Side-chain replacements in a nanobody designed against a staphylococcal replication initiator

The target was the replication initiator A N-terminal domain-containing protein from Staphylococcus.

Target sequence: MGQPNTKHFVIDKILFEKEEYRSLSDGAKLTYGILDDYIKVAIDNKWIDQDGIYIWISSEQLGYILNKSNNTVSKIKKELEEVGLLKQKRVGRSQPNKLYIAEPTE

Starting nanobody, numbered sequentially along the chain: EVQLVESGGGLVQPGGSLRLSCAASDYPLSYLTVGWYRQAPGKGREFVAAITRDDTTLYADSVKGRFTISRDNSKNTVYLQMNSLRAEDTAVYYCAASLGRSTLLKYWGQGTQVTVSS

Computed backbone of the complex, before any changes:
Amino acid sequence: MGQPNTKHFVIDKILFEKEEYRSLSDGAKLTYGILDDYIKVAIDNKWIDQDGIYIWISSEQLGYILNKSNNTVSKIKKELEEVGLLKQKRVGRSQPNKLYIAEPTE
Amino acid sequence: EVQLVESGGGLVQPGGSLRLSCAASDYPLSYLTVGWYRQAPGKGREFVAAITRDDTTLYADSVKGRFTISRDNSKNTVYLQMNSLRAEDTAVYYCAASLGRSTLLKYWGQGTQVTVSS
Repeated sequence: MGQPNTKHFVIDKILFEKEEYRSLSDGAKLTYGILDDYIKVAIDNKWIDQDGIYIWISSEQLGYILNKSNNTVSKIKKELEEVGLLKQKRVGRSQPNKLYIAEPTE
Repeated sequence: EVQLVESGGGLVQPGGSLRLSCAASDYPLSYLTVGWYRQAPGKGREFVAAITRDDTTLYADSVKGRFTISRDNSKNTVYLQMNSLRAEDTAVYYCAASLGRSTLLKYWGQGTQVTVSS
């Protein structure tokens, strides 16, 4: 069921309201919505381990979606990690990191 | 703060059945993705089954067809029905949850022992 929301991404208003999230770049806020949309893809592919459901998408693929460089995607992921909205786990050489997202908190 | 309490473990013969329960006391279970994990002696913790907020279910290949995860929101409880139990299912079973749309598991129960033995 990763396809029902293929027409749009949802952006959480709290990313514009809570002080710790307001510092996120526009690209980081958008990327969070893209990753949230990919949860359905992760479920369909059975991407789940002992840390939870992971989104397994490369920086190159995220860059294609955003029309941004790998360096920009890397910075965006760091922004999201710094505010606790993203965790990354290394899998191995030439493989994308596993990405876990967290619900924004009030 | 979400608190999870497992119950229903015990000793059972091969081929037998058990039903595990995971009750949440301080948070609506309908807002949680809930998973069952297990850990056998000398092994890492491994995924068993999960149910998302919209009742999509996931199963490890080793338990598919034998275990069923379900949710009863009126009792704020998730169940794991374990049928056709085998010796290799012996483990401590943990209930775990993530909040809302979070995919990272944050809350863990204390575990309940399941022993499958003649």

All structures and effects on binding were computed, and none was tested by experiment.

Step 1. L58W and Y59D in CDR2, combined with R101M in CDR3, were computed to be highly unfavorable. In the starting nanobody, R101 formed salt bridges with target D12, D36 and E103, while L58 rested against target I43 and K46, and Y59 only grazed K46. The variant could not be placed reliably on the target. Losing the positive charge beside three acidic residues was a plausible cause, although the replacements were not separated. The starting design remained the current lead.

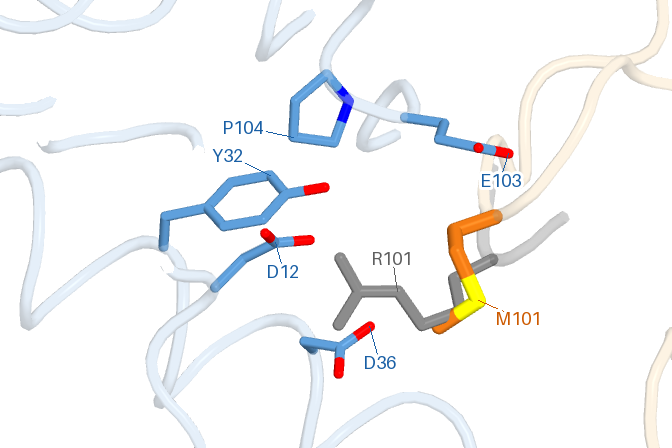
R101M is shown with target D12, D36 and E103, with the old side chain in gray, the new one in orange and target residues in blue. Each close-up shows one of several predicted models, with close polar atoms joined by dashes; a bond that most other predictions lack is treated as absent in the text.

Step 2. With R101I alone, the nanobody was predicted to bind far worse. Isoleucine is short, branched and uncharged, so it could not reproduce the salt bridges from arginine to target D12, D36 and E103, and no dependable binding geometry emerged. This suggested that the acidic patch favored a long, positively charged partner.

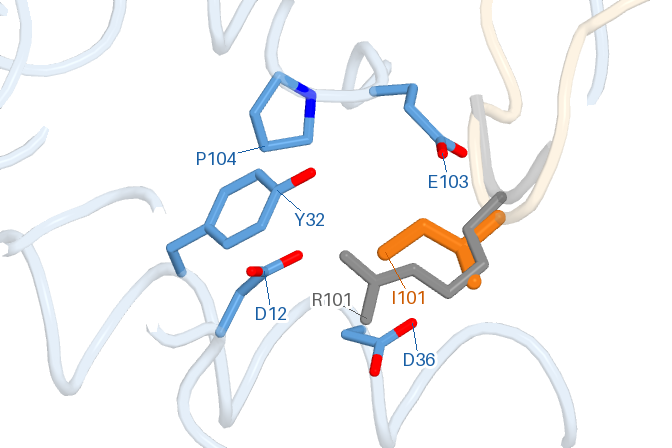
R101I is shown with target D12, Y32, D36 and E103.

Step 3. T33L in CDR1 and L104Y in CDR3 were together expected to help. Binder T33 had scarcely reached target I53, whereas leucine packed against it. Binder Y104 kept the contacts that leucine had made with target D51, K87 and Y100, now through an aromatic side chain. Either the added hydrophobic contact or the broader ring could have supplied the gain. Both replacements entered the current lead.

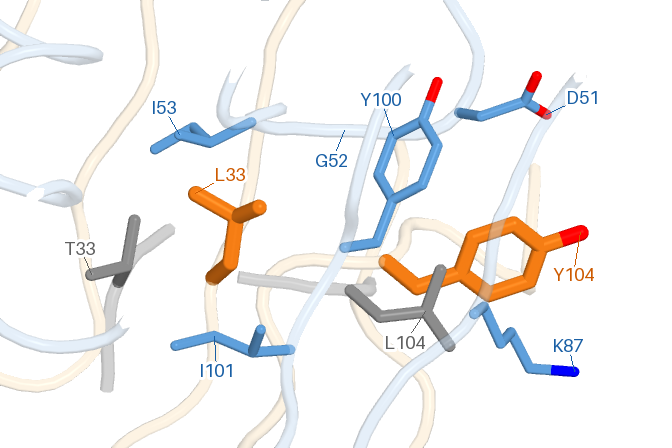
L104Y and T33L are shown with target D51, I53, K87 and Y100.

Step 4. L105Y in CDR3 was computed to be favorable. Like leucine, the tyrosine lay against target D51 and G52 and shared a backbone hydrogen bond with D51, but it also reached Q50. The neighboring binder Y104 exchanged its contact with target D51 for contacts with I101 and A102. Wider coverage of the target loop by the larger ring probably explained the gain, and L105Y was carried forward.

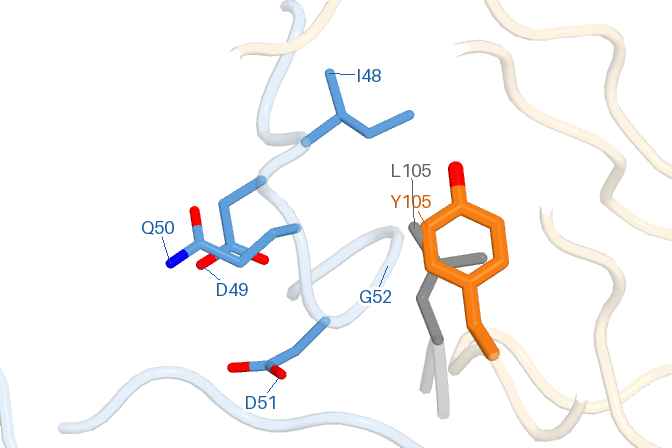
L105Y is shown beside target residues I48 to G52.

Step 5. T103P in CDR3 was expected to hurt severely. Binder T103 packed against target I39 and I53 and hydrogen-bonded to the backbones of target I53 and I101, using both its own backbone and its hydroxyl. The proline variant had no reliable placement. Proline lacks both the amide hydrogen and the hydroxyl and restricts the backbone, so it probably could not support this network.

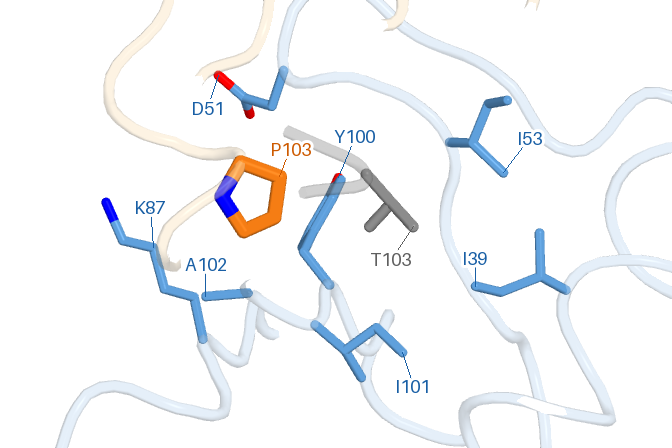
T103P, overlaid on the earlier design's pose, is shown with target I39, I53 and I101.

Step 6. The variant carrying R101E and Y105E in CDR3 was predicted to bind far worse. In the current lead, R101 lay against target E103 and hydrogen-bonded to it through the binder backbone, while Y105 covered target Q50 to G52. No convincing complex was obtained for the variant. Two new carboxylates near target E103 and D51 may have been repelled, but their separate effects were unknown.

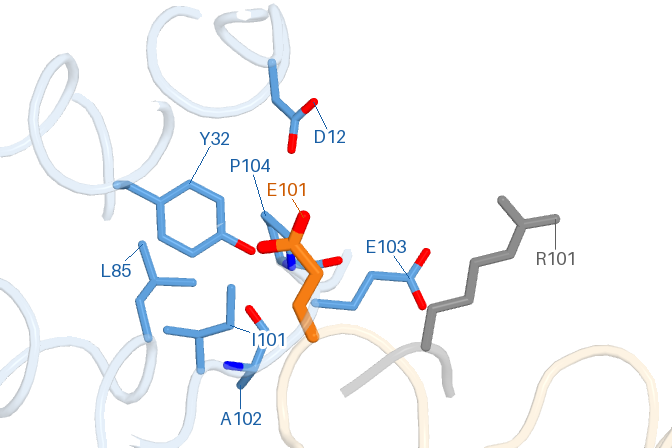
R101E, overlaid on the earlier design's pose, is shown with target D12, Y32 and E103.

Step 7. Three CDR3 replacements, R101Y, S102I and Y105T, were jointly computed to be very unfavorable. They removed the positive charge near target E103, the serine hydroxyl that bonded to the E103 backbone, and the ring covering target Q50 to G52. The position of the nanobody became uncertain, so new contacts could not be assigned and no single replacement could be blamed.

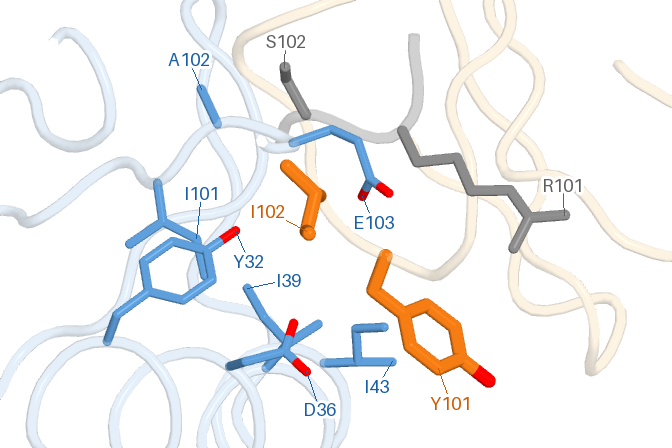
S102I and R101Y are shown with target D36, A102 and E103.

Step 8. R53K and T56H in CDR2, with G100E in CDR3, were expected to hurt. The salt bridge from binder position 53 moved from target D36 to E103, H56 kept threonine's contact with target I43, and position 100 brushed target T105 instead of E103. Binder R101 gained a salt bridge to target E103, but both R101 and S102 lost their earlier hydrogen bonds to that residue. The new charge pairs apparently did not make up for the disturbance to CDR3.

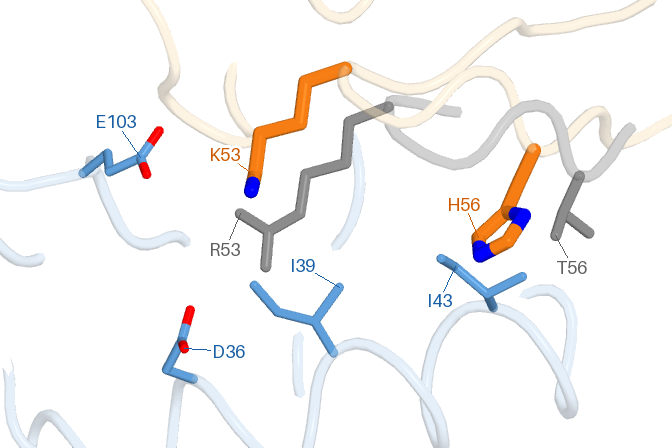
R53K and T56H are shown with target D36, I43 and E103.

Step 9. With T56W and L58V in CDR2 and S102I in CDR3, the design was predicted to bind much worse. W56 lost the contact threonine had made with target I43, while V58 touched target K46 in addition to I48. Binder I102 packed against target A102 and E103 but could not make serine's hydrogen bond to the E103 backbone. Either loss may have contributed, and a salt bridge gained between binder R101 and target D36 did not compensate.

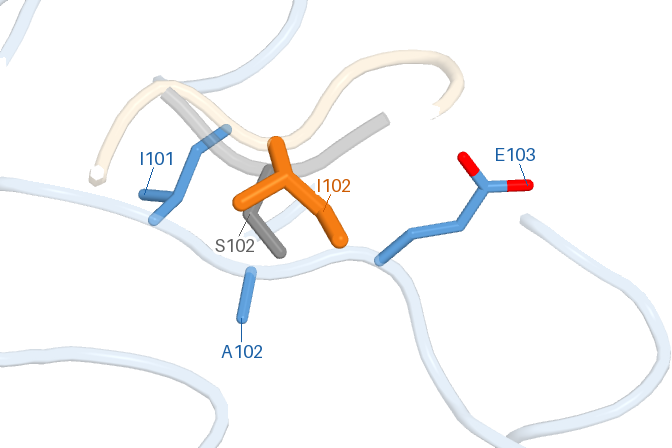
S102I is shown with target I101, A102 and E103.

Step 10. The CDR3 pair R101N and Y104I was computed to be strongly unfavorable. N101 preserved arginine's packing and backbone hydrogen bond with target E103, but carried no charge. Binder I104 still contacted target Y100, I101 and A102, yet no longer reached K87. The contacts changed little for so large an effect, which may have reflected the missing charge, the missing ring or both.

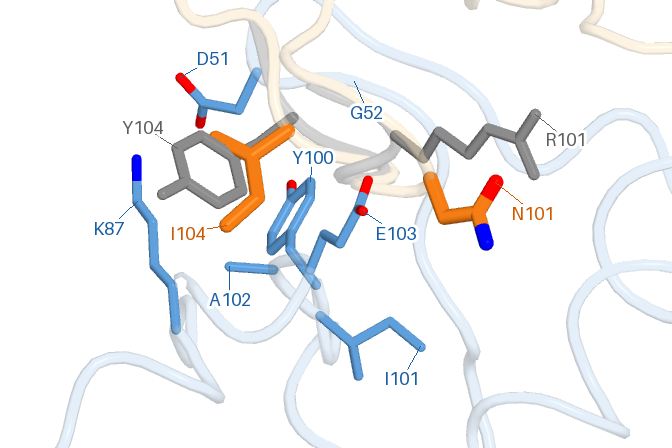
Y104I and R101N are shown with target K87, Y100, A102 and E103.

Step 11. Y31L in CDR1, D55G in CDR2 and K106S in CDR3 were predicted to leave binding about the same. None of these positions made a lasting contact with the target before or after replacement, consistent with their tolerance of change. Elsewhere, binder R101 gained a salt bridge to target D36, and Y104 shifted from target I101 and A102 to D51. The replacements were not kept.

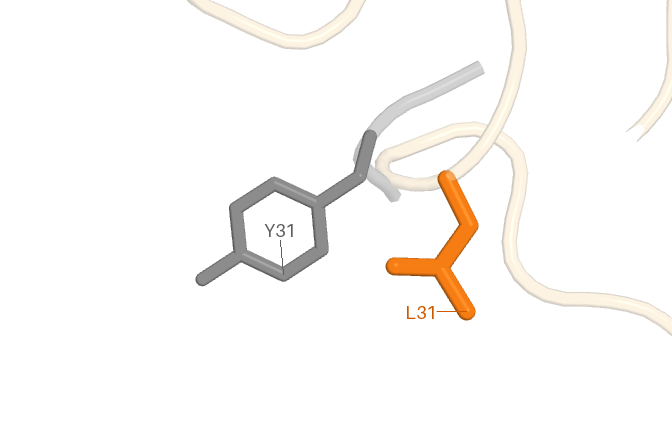
Y31L is shown with no target residue near enough to draw.

Step 12. L99R in CDR3 was expected neither to help nor to hurt. Leucine had made no persistent contact, and arginine only skimmed target E103, although binder R101 again gained a salt bridge to target D36. The added charge formed no salt bridge of its own and so appeared to offer little. The current lead was unchanged.

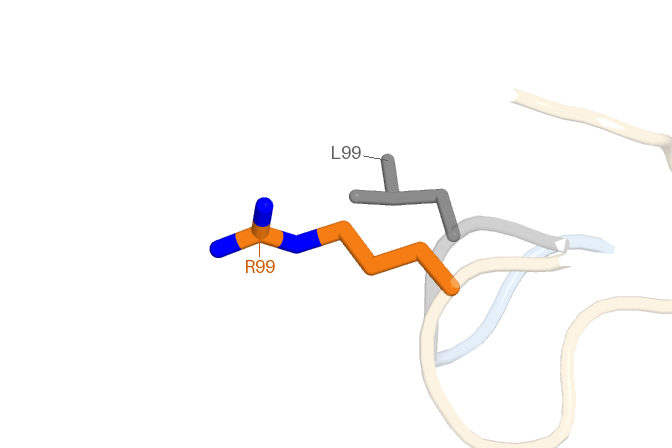
L99R is shown without target residues, none being close enough.

Step 13. Y105A in CDR3 was computed to be highly unfavorable. Alanine retained the backbone hydrogen bond to target D51 but gave up the packing against Q50, D51 and G52. Packing of binder Y37 on target D49 and of binder T52 on target I43 also disappeared, while R101 gained contacts with target D36. Together with step 4, this suggested that the target loop favored a large covering side chain, with the backbone bond alone being insufficient.

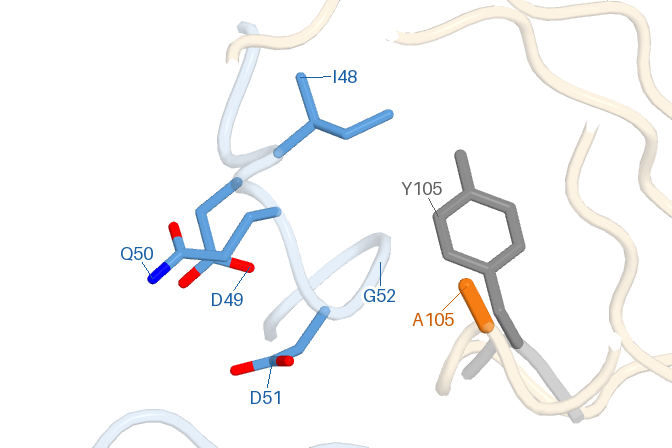
Y105A is shown beside target residues I48 to G52.

Step 14. L58P and Y59M in CDR2, together with Y105S in CDR3, were expected to hurt greatly. In the current lead, L58 contacted target I48, Y59 lightly touched target K46, and Y105 covered target Q50 to G52. The variant yielded no trustworthy bound arrangement. A small residue at 105 had already been costly, and proline may additionally have distorted the backbone at 58.

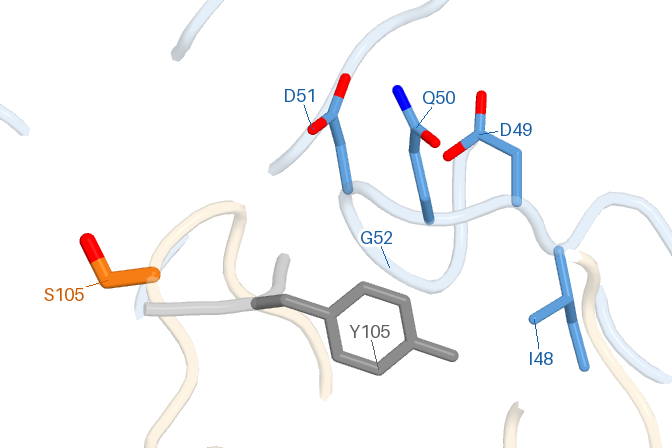
Y105S is shown with target Q50, D51 and G52.

Step 15. The nanobody with L58N in CDR2 was predicted to bind far worse. Leucine had packed against target I48. Asparagine touched both K46 and I48 and added a hydrogen bond to the backbone of target I43, so the contacts did not explain the result. One possibility was that a polar amide paid a penalty for shedding water between two target isoleucines.

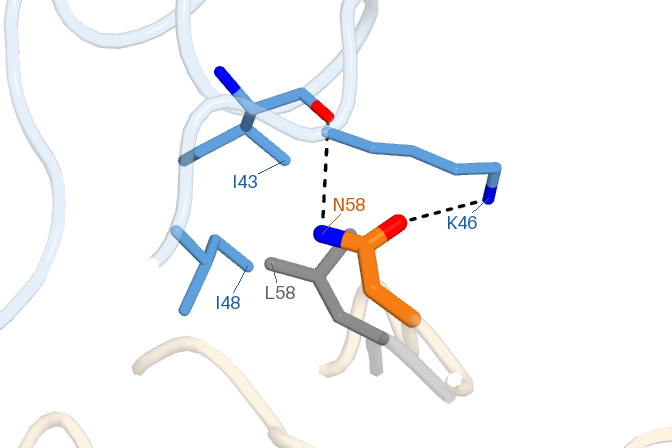
L58N is shown with target I43, K46 and I48.

Step 16. T56H in CDR2 and S102K in CDR3 were computed to be very unfavorable as a pair. Histidine made only marginal contact with target I43, where threonine had packed. Lysine stayed against target A102 but lost serine's hydrogen bond to the E103 backbone, and binder Y104 lost contact with target I101 and A102. A positive charge near the acidic patch apparently could not offset these losses.

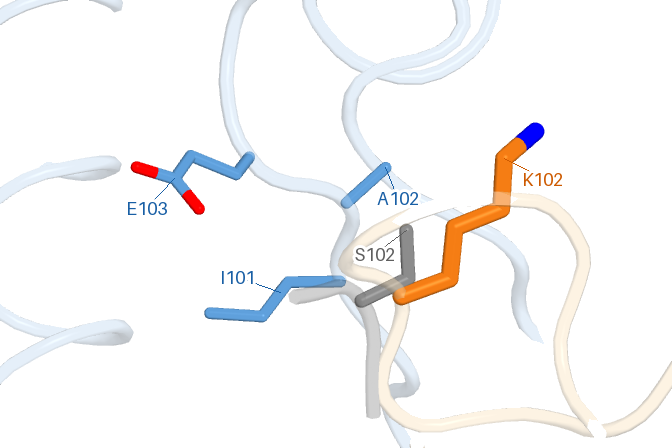
S102K is shown with target I101, A102 and E103.

Step 17. On its own, S102E in CDR3 was expected to hurt severely. Glutamate kept the contact with target A102 but not the hydrogen bond to the E103 backbone, and binder Y104 again lost target I101 and A102. Charge repulsion may have contributed. However, isoleucine and lysine had lost the same bond in their combinations, which pointed to serine's small size and hydroxyl as the useful features.

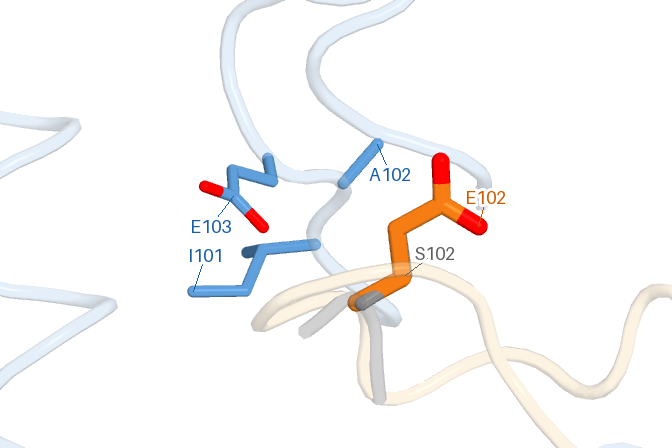
S102E is shown with target I101, A102 and E103.

Step 18. With L29V in CDR1, Y59R in CDR2 and S98A in CDR3, the design was predicted to bind better. Positions 29 and 98 had no stable target contact in either form, and R59, like tyrosine, only grazed target K46. Binder R101 gained a salt bridge to target D36, Y104 moved from target I101 and A102 to D51, and T52 lost target I43. Similar shifts had occurred without benefit, so the contacts left the gain unexplained. All three replacements joined the current lead.

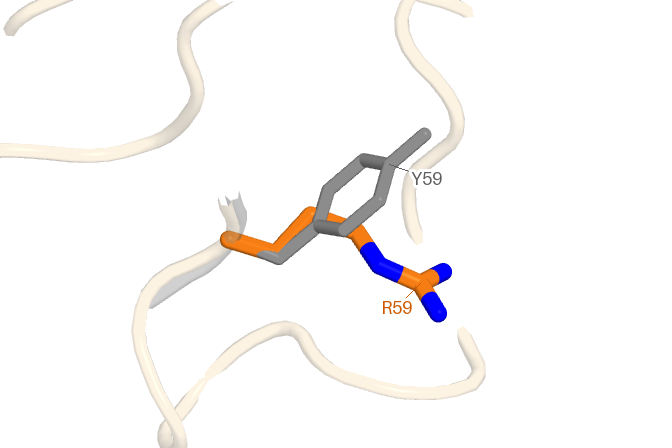
Y59R is shown with no target residue close enough to draw.

The design from step 18 was the best overall. It carried L29V, T33L, Y59R, S98A, L104Y and L105Y, had a confidently modeled interface, and was predicted to bind far better than the starting nanobody.

Final sequence: EVQLVESGGGLVQPGGSLRLSCAASDYPVSYLLVGWYRQAPGKGREFVAAITRDDTTLRADSVKGRFTISRDNSKNTVYLQMNSLRAEDTAVYYCAAALGRSTYYKYWGQGTQVTVSS

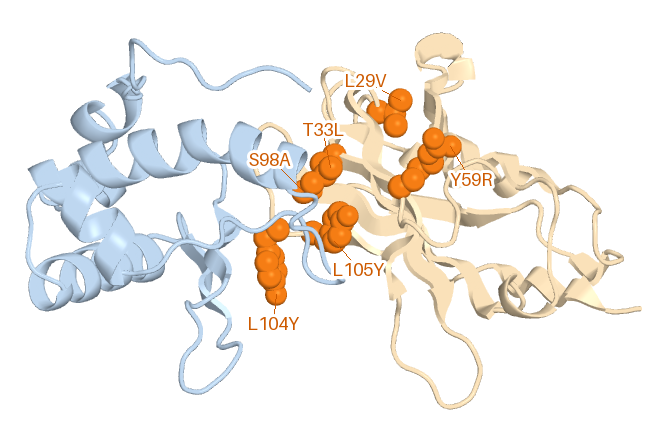
The final complex is shown with the target in pale blue, the binder in pale orange and the side chains that differ from the start as orange spheres.

For this target, the predictions favored an interface carried by binder CDR3 positions 101 to 105. Arginine at 101 suited the acidic patch of target D12, D36 and E103. Serine at 102 and threonine at 103 supplied small hydroxyl side chains that bonded to the target backbone. Tyrosine at 105 covered target Q50 to G52 and was preferred over leucine and alanine. Tyrosine at 104 lay against target K87 and Y100, although its predicted benefit was never separated from that of binder L33 against target I53.

Around this core, the predictions favored hydrophobic leucine at binder position 58, near target I43 and I48. Framework residues Y37, F47 and D61 contacted the target loop from K46 to Q50 but were never varied. The changes to avoid, on these predictions, were loss of the positive charge at 101, larger side chains at 102, proline at 103, small residues at 105 and a polar residue such as asparagine at 58.